Side-chain changes in a minibinder for a plant lipid-transfer protein

The surface covered by the starting binder was a largely helical, nonpolar patch on a non-specific lipid-transfer protein from Malpighiales. Aliphatic side chains and a phenylalanine lay among serines and a glutamine, with an aspartate in an adjoining loop. The binder was a 93-residue minibinder with two helices. All structures and outcomes described here were predicted by computer, and binding was never measured.

Target sequence: MGKRVMMGFWAFGLIVLLMSSAKTVHGITCGGALIALQPCLSFLVGIDPSPDASCCQAVASINQQANTKEIRQQLCQCFKQSGSSFGVQPEKAKQIPDLCHVQVPVPIDPNVDCST

Starting binder sequence: NEEERVEREARRLINNLLITKISRLIVDQLISIAKDIIEELEKSGDHHYDHFIKILKRTIKVLKRIRKILEREVKKIQKKLIKKLRKLRALQA

The predicted pose of the binder on its target:
Amino acid sequence: MGKRVMMGFWAFGLIVLLMSSAKTVHGITCGGALIALQPCLSFLVGIDPSPDASCCQAVASINQQANTKEIRQQLCQCFKQSGSSFGVQPEKAKQIPDLCHVQVPVPIDPNVDCST
Amino acid sequence: NEEERVEREARRLINNLLITKISRLIVDQLISIAKDIIEELEKSGDHHYDHFIKILKRTIKVLKRIRKILEREVKKIQKKLIKKLRKLRALQA
């Protein structure tokens, strides 16, 4: 009885601590970026014909937060691995800059070279 | 119709896969934090914390088991999603 409640309390407390650490960490994490880009996934896998406003806002926000080469490379690798998992279509990913009117974004394409 | 049903299932699988991947990342971070705490407490040499260290080590073992379960779930959902996306593309052709 107490061990299950205690484990739930510890897990919840650790989640809160992790969320607090993410707020104080400079830059963006892979998990944060994936959550933010959730609205883009339906377009990227070919379900929706175009990205919606939520997707484009998320792309712009991530591009703004990816302000160092190190962060951009980390996010690039994160998106490359996750894009393969979701079945992201590279041709859809390449359309995002034009469709969302963003400058050079962090690549979401699973086939990209992240050394840029 | 069948296309609409497959589309709804694909959207559900996308959301489930995202949630599962995020859960795995959270578990990874919790393991890292617990290890850092154990390392700092053992470095202090203060035996006052010995019981707490044992609790943290047990917690890490549980978290590693949860992580393995989540990794398997990610692969399972991924396979279902890819299959549904192939079916959807075939229905749209």
């Amino acid at each position: 009885m107490g061990k299950r409640v205690m484990m739930g309390f510890w897990a919840f407390g650790l989640i809160v601590l992790l969320m607090s650490s993410a707020k104080t960490v400079h830059g963006i994490t892979c998990g944060g970026a994936l959550i933010a880009l959730q609205p883009c996934l339906s377009f990227l896998v070919g379900i929706d014909p175009s990205p919606d406003a939520s997707c484009c806002q998320a792309v712009a926000s991530i591009n703004q937060q990816a302000n160092t080469k190190e962060i951009r490379q980390q996010l690039c690798q994160c998106f490359k691995q996750s894009g393969s998992s979701f079945g992201v279509q590279p041709e859809k990913a390449k359309q995002i800059p034009d469709l969302c009117h963003v400058q050079v974004p962090v690549p979401i394409d699973p086939n990209v070279d992240c050394s840029t | 119709n069948e296309e609409e049903r497959v589309e709804r299932e694909a959207r559900r699988l996308i959301n489930n896969l995202l949630i599962t991947k995020i859960s795995r990342l959270i578990v990874d971070q919790l393991i890292s934090i617990a290890k850092d705490i154990i390392e700092e407490l053992e470095k202090s040499g203060d035996h006052h914390y010995d019981h707490f260290i044992k609790i943290l080590k047990r917690t890490i073992k549980v978290l590693k088991r949860i992580r393995k379960i989540l990794e398997r779930e990610v692969k399972k959902i991924q396979k279902k999603l890819i299959k549904k996306l192939r079916k959807l593309r075939a229905l749209q052709a």

Each trial altered the incumbent, the best design so far, and was judged against it. Changes were carried forward only when they produced a new incumbent.

Trial 1, Phe52Asp in the binder's second helix, left predicted binding about the same. Neither side chain made steady contact with the target, which may explain why exchanging an aromatic ring for a charge mattered so little.

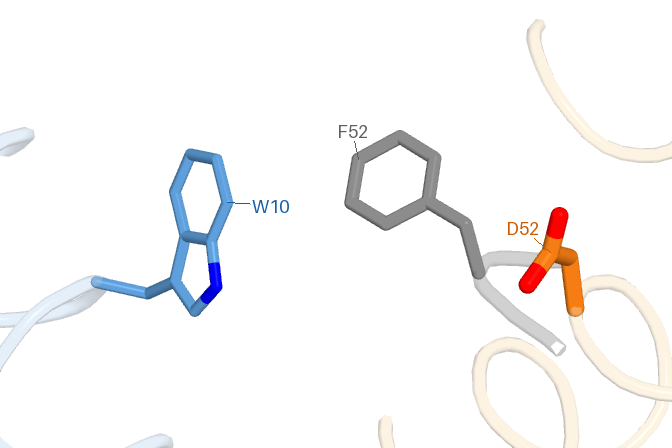
Phe52Asp with target Trp10, showing the old side chain in gray, the new one in orange and the target in blue. Throughout, dashed lines are the polar contacts of just the one model drawn; a bond that most other predictions lack is treated as absent in the text.

Trial 2, Ile22Met in the first helix, was predicted to diminish binding greatly. The isoleucine had rested against target Gly31, Leu34 and Ile35, whereas the variant could not be placed reliably. Glycine leaves a shallow hollow on a helix, and a compact, branched side chain probably suited it better than a long, flexible one.

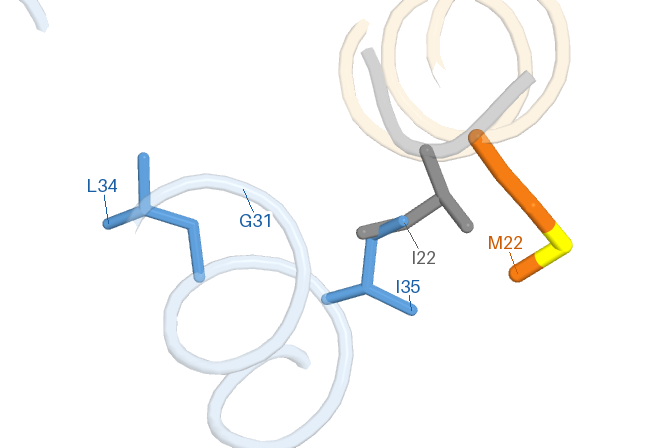
Ile22Met with target Gly31, Leu34 and Ile35.

With Ile14Trp in trial 3, the modelled interaction became much weaker. Binder Ile14 had lain against target Leu41 and Phe86. No dependable arrangement emerged with tryptophan, whose double ring may have been too large for that space.

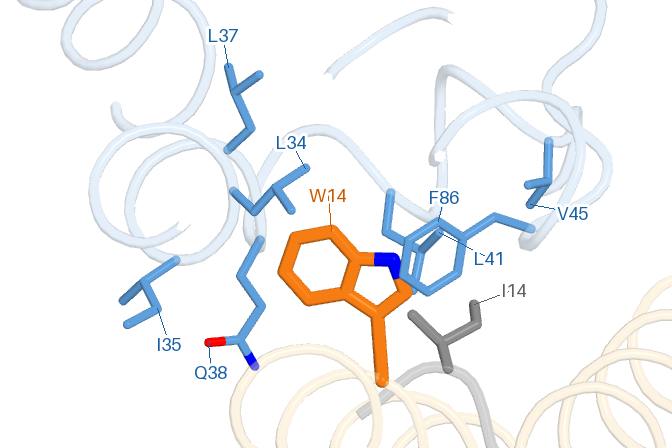
Ile14Trp amid target residues including Gln38, Leu41 and Phe86.

Trial 4 combined Arg11Ile with Ile82Gln and was expected to hurt binding. Binder Arg11 had made a hydrogen bond to target Ser42, leaned on Ile47 and formed a salt bridge with Asp48, while binder Ile82 only grazed target Gly87. The variant's placement was uncertain. Isoleucine cannot make arginine's polar bonds, a plausible cause, although the two changes were not separated.

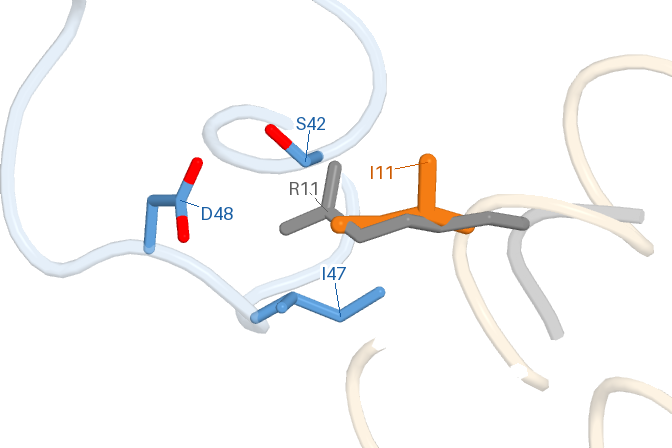
Arg11Ile with target Ser42, Ile47 and Asp48.

In trial 5, Arg11Glu was predicted to destabilize the complex. The model gave no trustworthy new contacts, but glutamate would forfeit the salt bridge and bring a negative charge toward target Asp48. Both replacements at this position were consistent with a preference for a positive side chain.

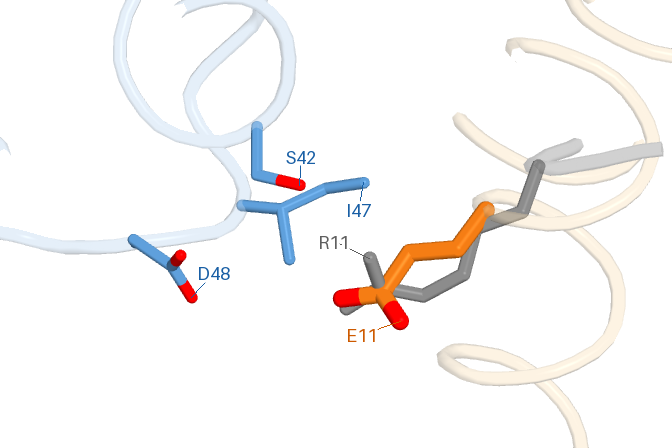
Arg11Glu with target Ser42, Ile47 and Asp48.

Trial 6 paired Lys21Gly with Gln29Glu, and the modelled interaction weakened. Binder Lys21 had hydrogen-bonded to target Ser85 and lain against Phe86, while binder Gln29 had no lasting partner on the target. The variant found no well-defined position. Glycine removes side-chain contacts and tends to loosen a helix, though the added negative charge could also have contributed.

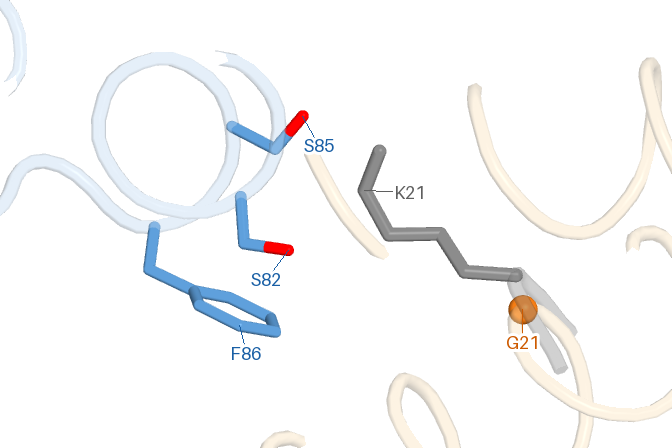
Lys21Gly with target Ser82, Ser85 and Phe86.

Trial 7, Ile33Asn, was predicted to boost binding greatly, and this variant became the incumbent. The isoleucine, well along the first helix, had only brushed target Leu17. Asparagine settled against target Leu18 and hydrogen-bonded to its backbone. The binder also shifted, bringing its Leu30 onto target Leu18 and Met19, and its Ala34 onto target Leu18. A small polar side chain thus appeared to anchor a wider area of nonpolar packing.

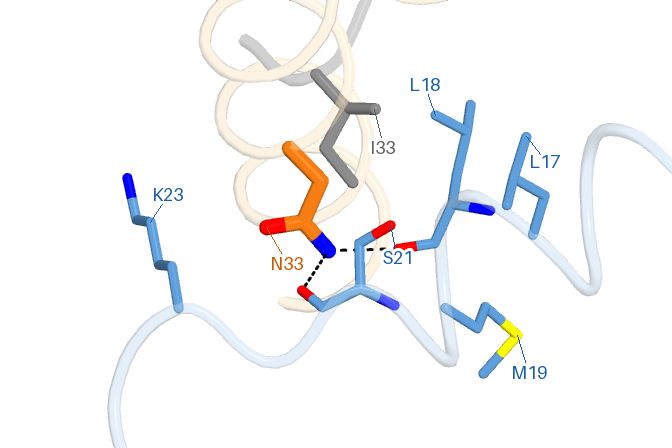
Ile33Asn with target Leu17, Leu18, Met19, Ser21 and Lys23.

Asn15Leu, in trial 8, was expected to hurt binding. The asparagine had hydrogen-bonded to target Gln38, which leucine could only touch, and a distant contact between binder Phe52 and target Leu14 disappeared. The glutamine's amide was probably better served by a polar partner.

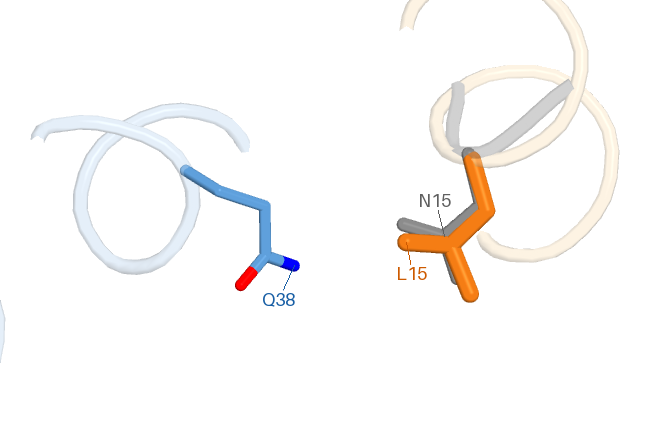
Asn15Leu with target Gln38.

Trial 9 introduced Gln78Tyr in the second helix and was predicted to diminish binding. Glutamine had touched target Ser85. Tyrosine kept that contact, reached target Phe86 and hydrogen-bonded to the backbone of Ser84. However, binder Lys21, Phe52 and Leu81 lost contact with target Ser82, Leu14 and Phe86, respectively. The local gains may have been outweighed by these losses.

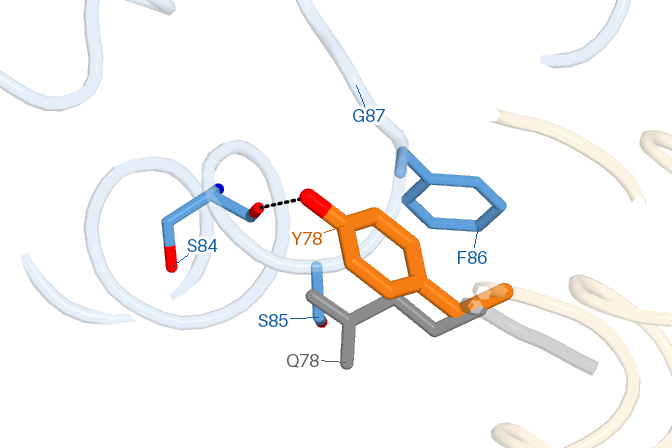
Gln78Tyr with target Ser84, Ser85, Phe86 and Gly87.

In trial 10, Ile14Tyr and Ile22Tyr together were predicted to destabilize the complex severely. The isoleucines had covered nonpolar surface around target Leu41 and Leu34, and the variant had no reliable binding geometry. Crowding by the rings seemed likely, given the earlier tryptophan and methionine results, but neither tyrosine could be blamed individually.

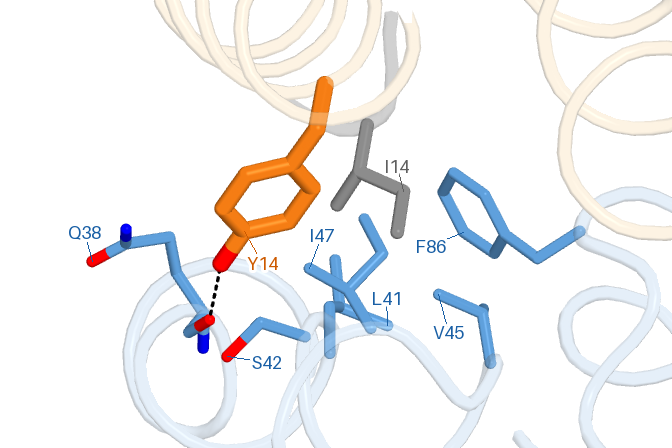
Ile14Tyr amid target residues including Leu41, Val45 and Phe86.

Trial 11 made the changes Ile14Leu and Ile22Val, with little effect on predicted binding. Leucine retained target Leu41 and Phe86 and added Val45, while valine retained target Gly31 and Ile35 but lost Leu34. Elsewhere, binder Leu18 met target Leu41, and binder Leu81 left target Phe86. Modest aliphatic replacements were apparently tolerated as a pair, and the incumbent stayed.

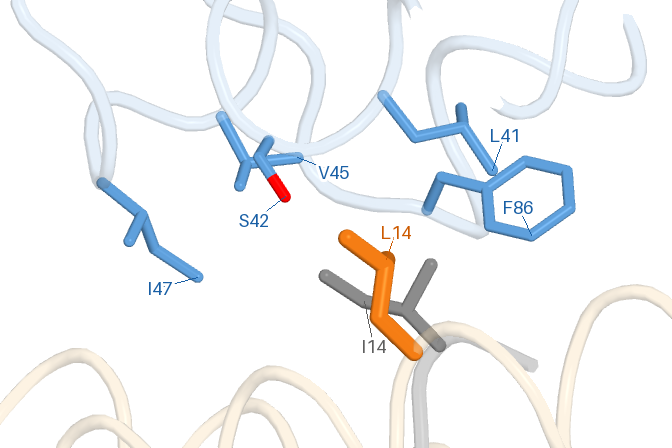
Ile14Leu amid target residues including Leu41, Val45 and Phe86.

Trial 12 combined Lys21Tyr with Ile22Val, and the modelled interaction grew stronger, so both changes entered the incumbent. Tyrosine gave up lysine's hydrogen bond to target Ser85 but still lay against Ser82, Ser85 and Phe86, and it also reached Leu34. Valine kept the isoleucine's partners. Binder Leu18 gained target Ile35, although binder Ile14 and Leu81 drew back from target Phe86, and binder Phe52 from target Leu14. A broad ring beside a smaller neighbor may have fitted this surface better, but the credit belonged to the pair.

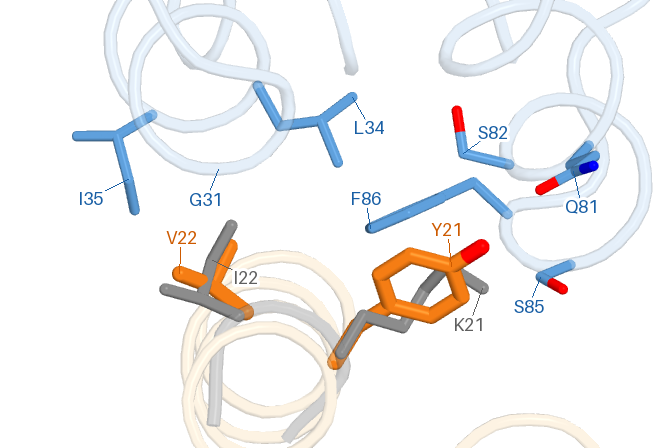
Lys21Tyr and Ile22Val amid target residues including Gly31, Leu34, Ile35, Ser85 and Phe86.

Leu17Val and Asn33Phe, made together in trial 13, were expected to hurt binding. Valine still touched target Phe86, as the leucine had. Phenylalanine made no steady target contact, giving up asparagine's backbone hydrogen bond and its packing against target Leu18 and Ser21. Binder Ala34 also left target Leu18, and binder Gln78 lost a hydrogen bond to the backbone of target Ser85. Trial 7 suggested the missing asparagine as the likelier cause, without excluding the valine.

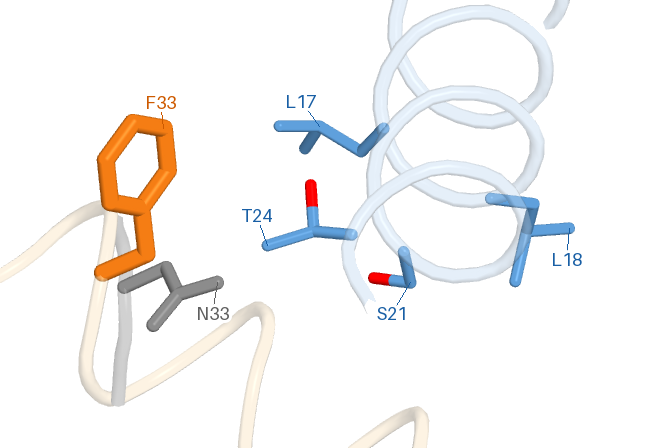
Asn33Phe with target Leu17, Leu18, Ser21 and Thr24.

Trial 14, Val22Ile with Ile55Met, was predicted to diminish binding. Methionine rested on target Leu14, which binder Ile55 had scarcely reached. The restored Ile22 kept target Leu34 and Ile35 but lost Gly31, and binder Leu18 lost target Ile35. Valine may have been the better neighbor for binder Tyr21, although the methionine's effect was not isolated.

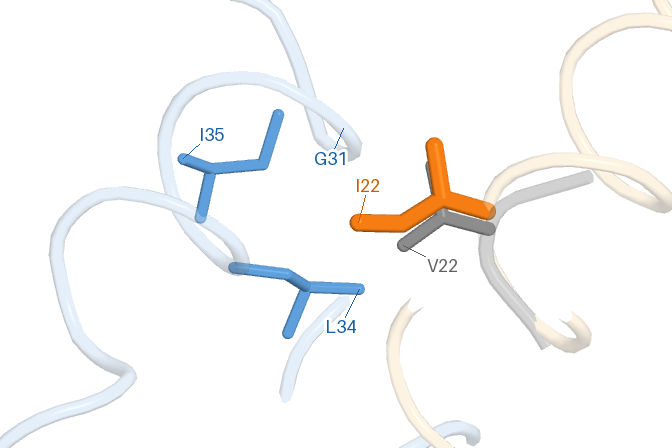
Val22Ile with target Gly31, Leu34 and Ile35.

After Ile55Phe in trial 15, the modelled interaction was essentially unchanged. The ring turned a glancing contact with target Leu14 into a fuller one, so extra packing at this spot seemed to offer little.

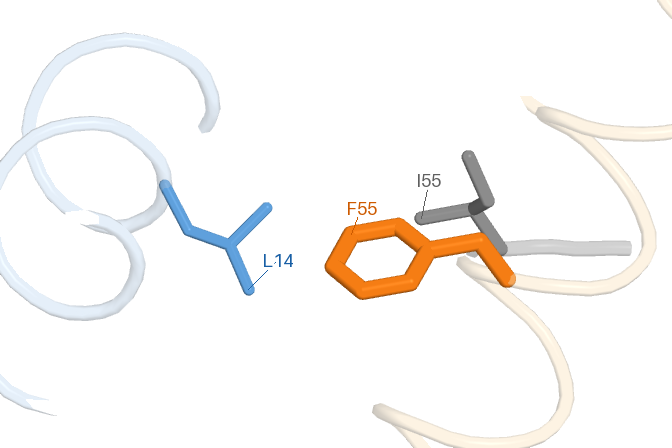
Ile55Phe with target Leu14.

Trial 16, Leu81Phe, was expected neither to help nor to hurt. Leucine had skimmed target Phe86, whereas phenylalanine lay against target Val45. Binder Ile14 regained target Phe86, but binder Leu85 lost target Val45 and Ile47, and binder Gln78 no longer rested on target Ser85. Gains and losses appeared to cancel.

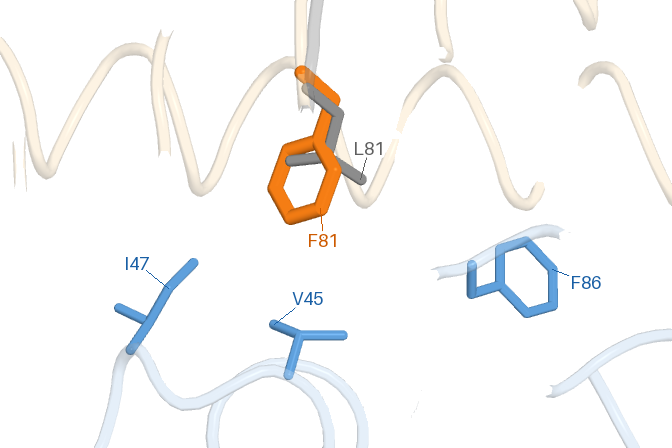
Leu81Phe with target Val45, Ile47 and Phe86.

Trial 17 paired Glu7Lys with Gln78Arg, and predicted binding stayed about level. Lysine kept the contact with target Ile47 and removed a negative charge near Asp48. Arginine preserved glutamine's contacts with target Ser85 and added a hydrogen bond to the backbone of Ser84. Binder Ala10 gained target Ile47, but binder Arg11 lost its hydrogen bond to target Ser42. The contacts did not clearly explain why these gains brought no benefit.

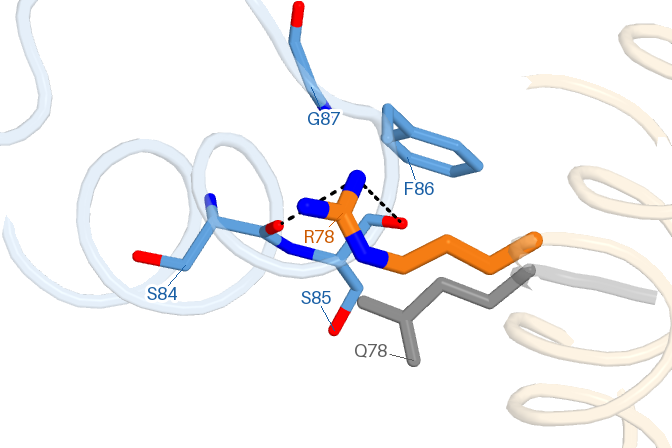
Gln78Arg with target Ser84, Ser85, Phe86 and Gly87.

The best design overall was the incumbent from trial 12, carrying Lys21Tyr, Ile22Val and Ile33Asn. It was predicted to bind far better than the starting design, and its interface was modelled with confidence.

Final binder sequence: NEEERVEREARRLINNLLITYVSRLIVDQLISNAKDIIEELEKSGDHHYDHFIKILKRTIKVLKRIRKILEREVKKIQKKLIKKLRKLRALQA

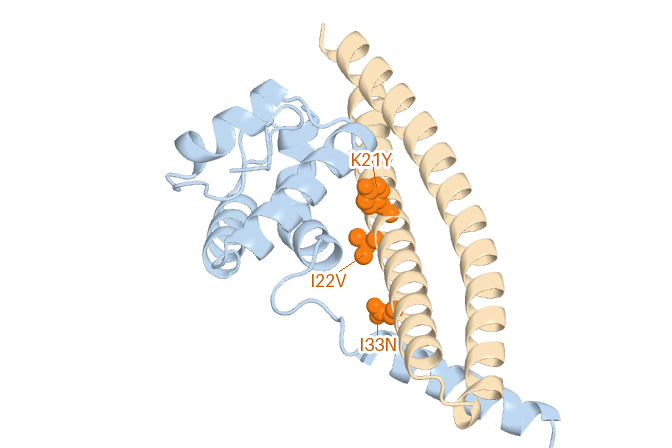
The whole final complex, with the target in pale blue, the binder in pale orange and the side chains changed by Lys21Tyr, Ile22Val and Ile33Asn as orange spheres.

The predictions favored a binder whose first helix laid a nonpolar face across target Leu34, Ile35, Leu41 and Phe86. On the binder, this meant a medium-sized aliphatic residue at position 14 and tyrosine at 21 paired with valine at 22, alongside the leucines at 17 and 18. Polar anchors were favored around that face: binder Arg11 for target Ser42 and Asp48, binder Asn15 for target Gln38, and especially binder Asn33 for the backbone of target Leu18. The second helix added supporting contacts, but larger side chains at 55, 78 and 81 brought no predicted advantage. The changes to avoid, some seen only in pairs, were aromatic rings at binder positions 14 and 22, methionine at 22, glycine at 21, tyrosine at 78, and loss of the polar anchors.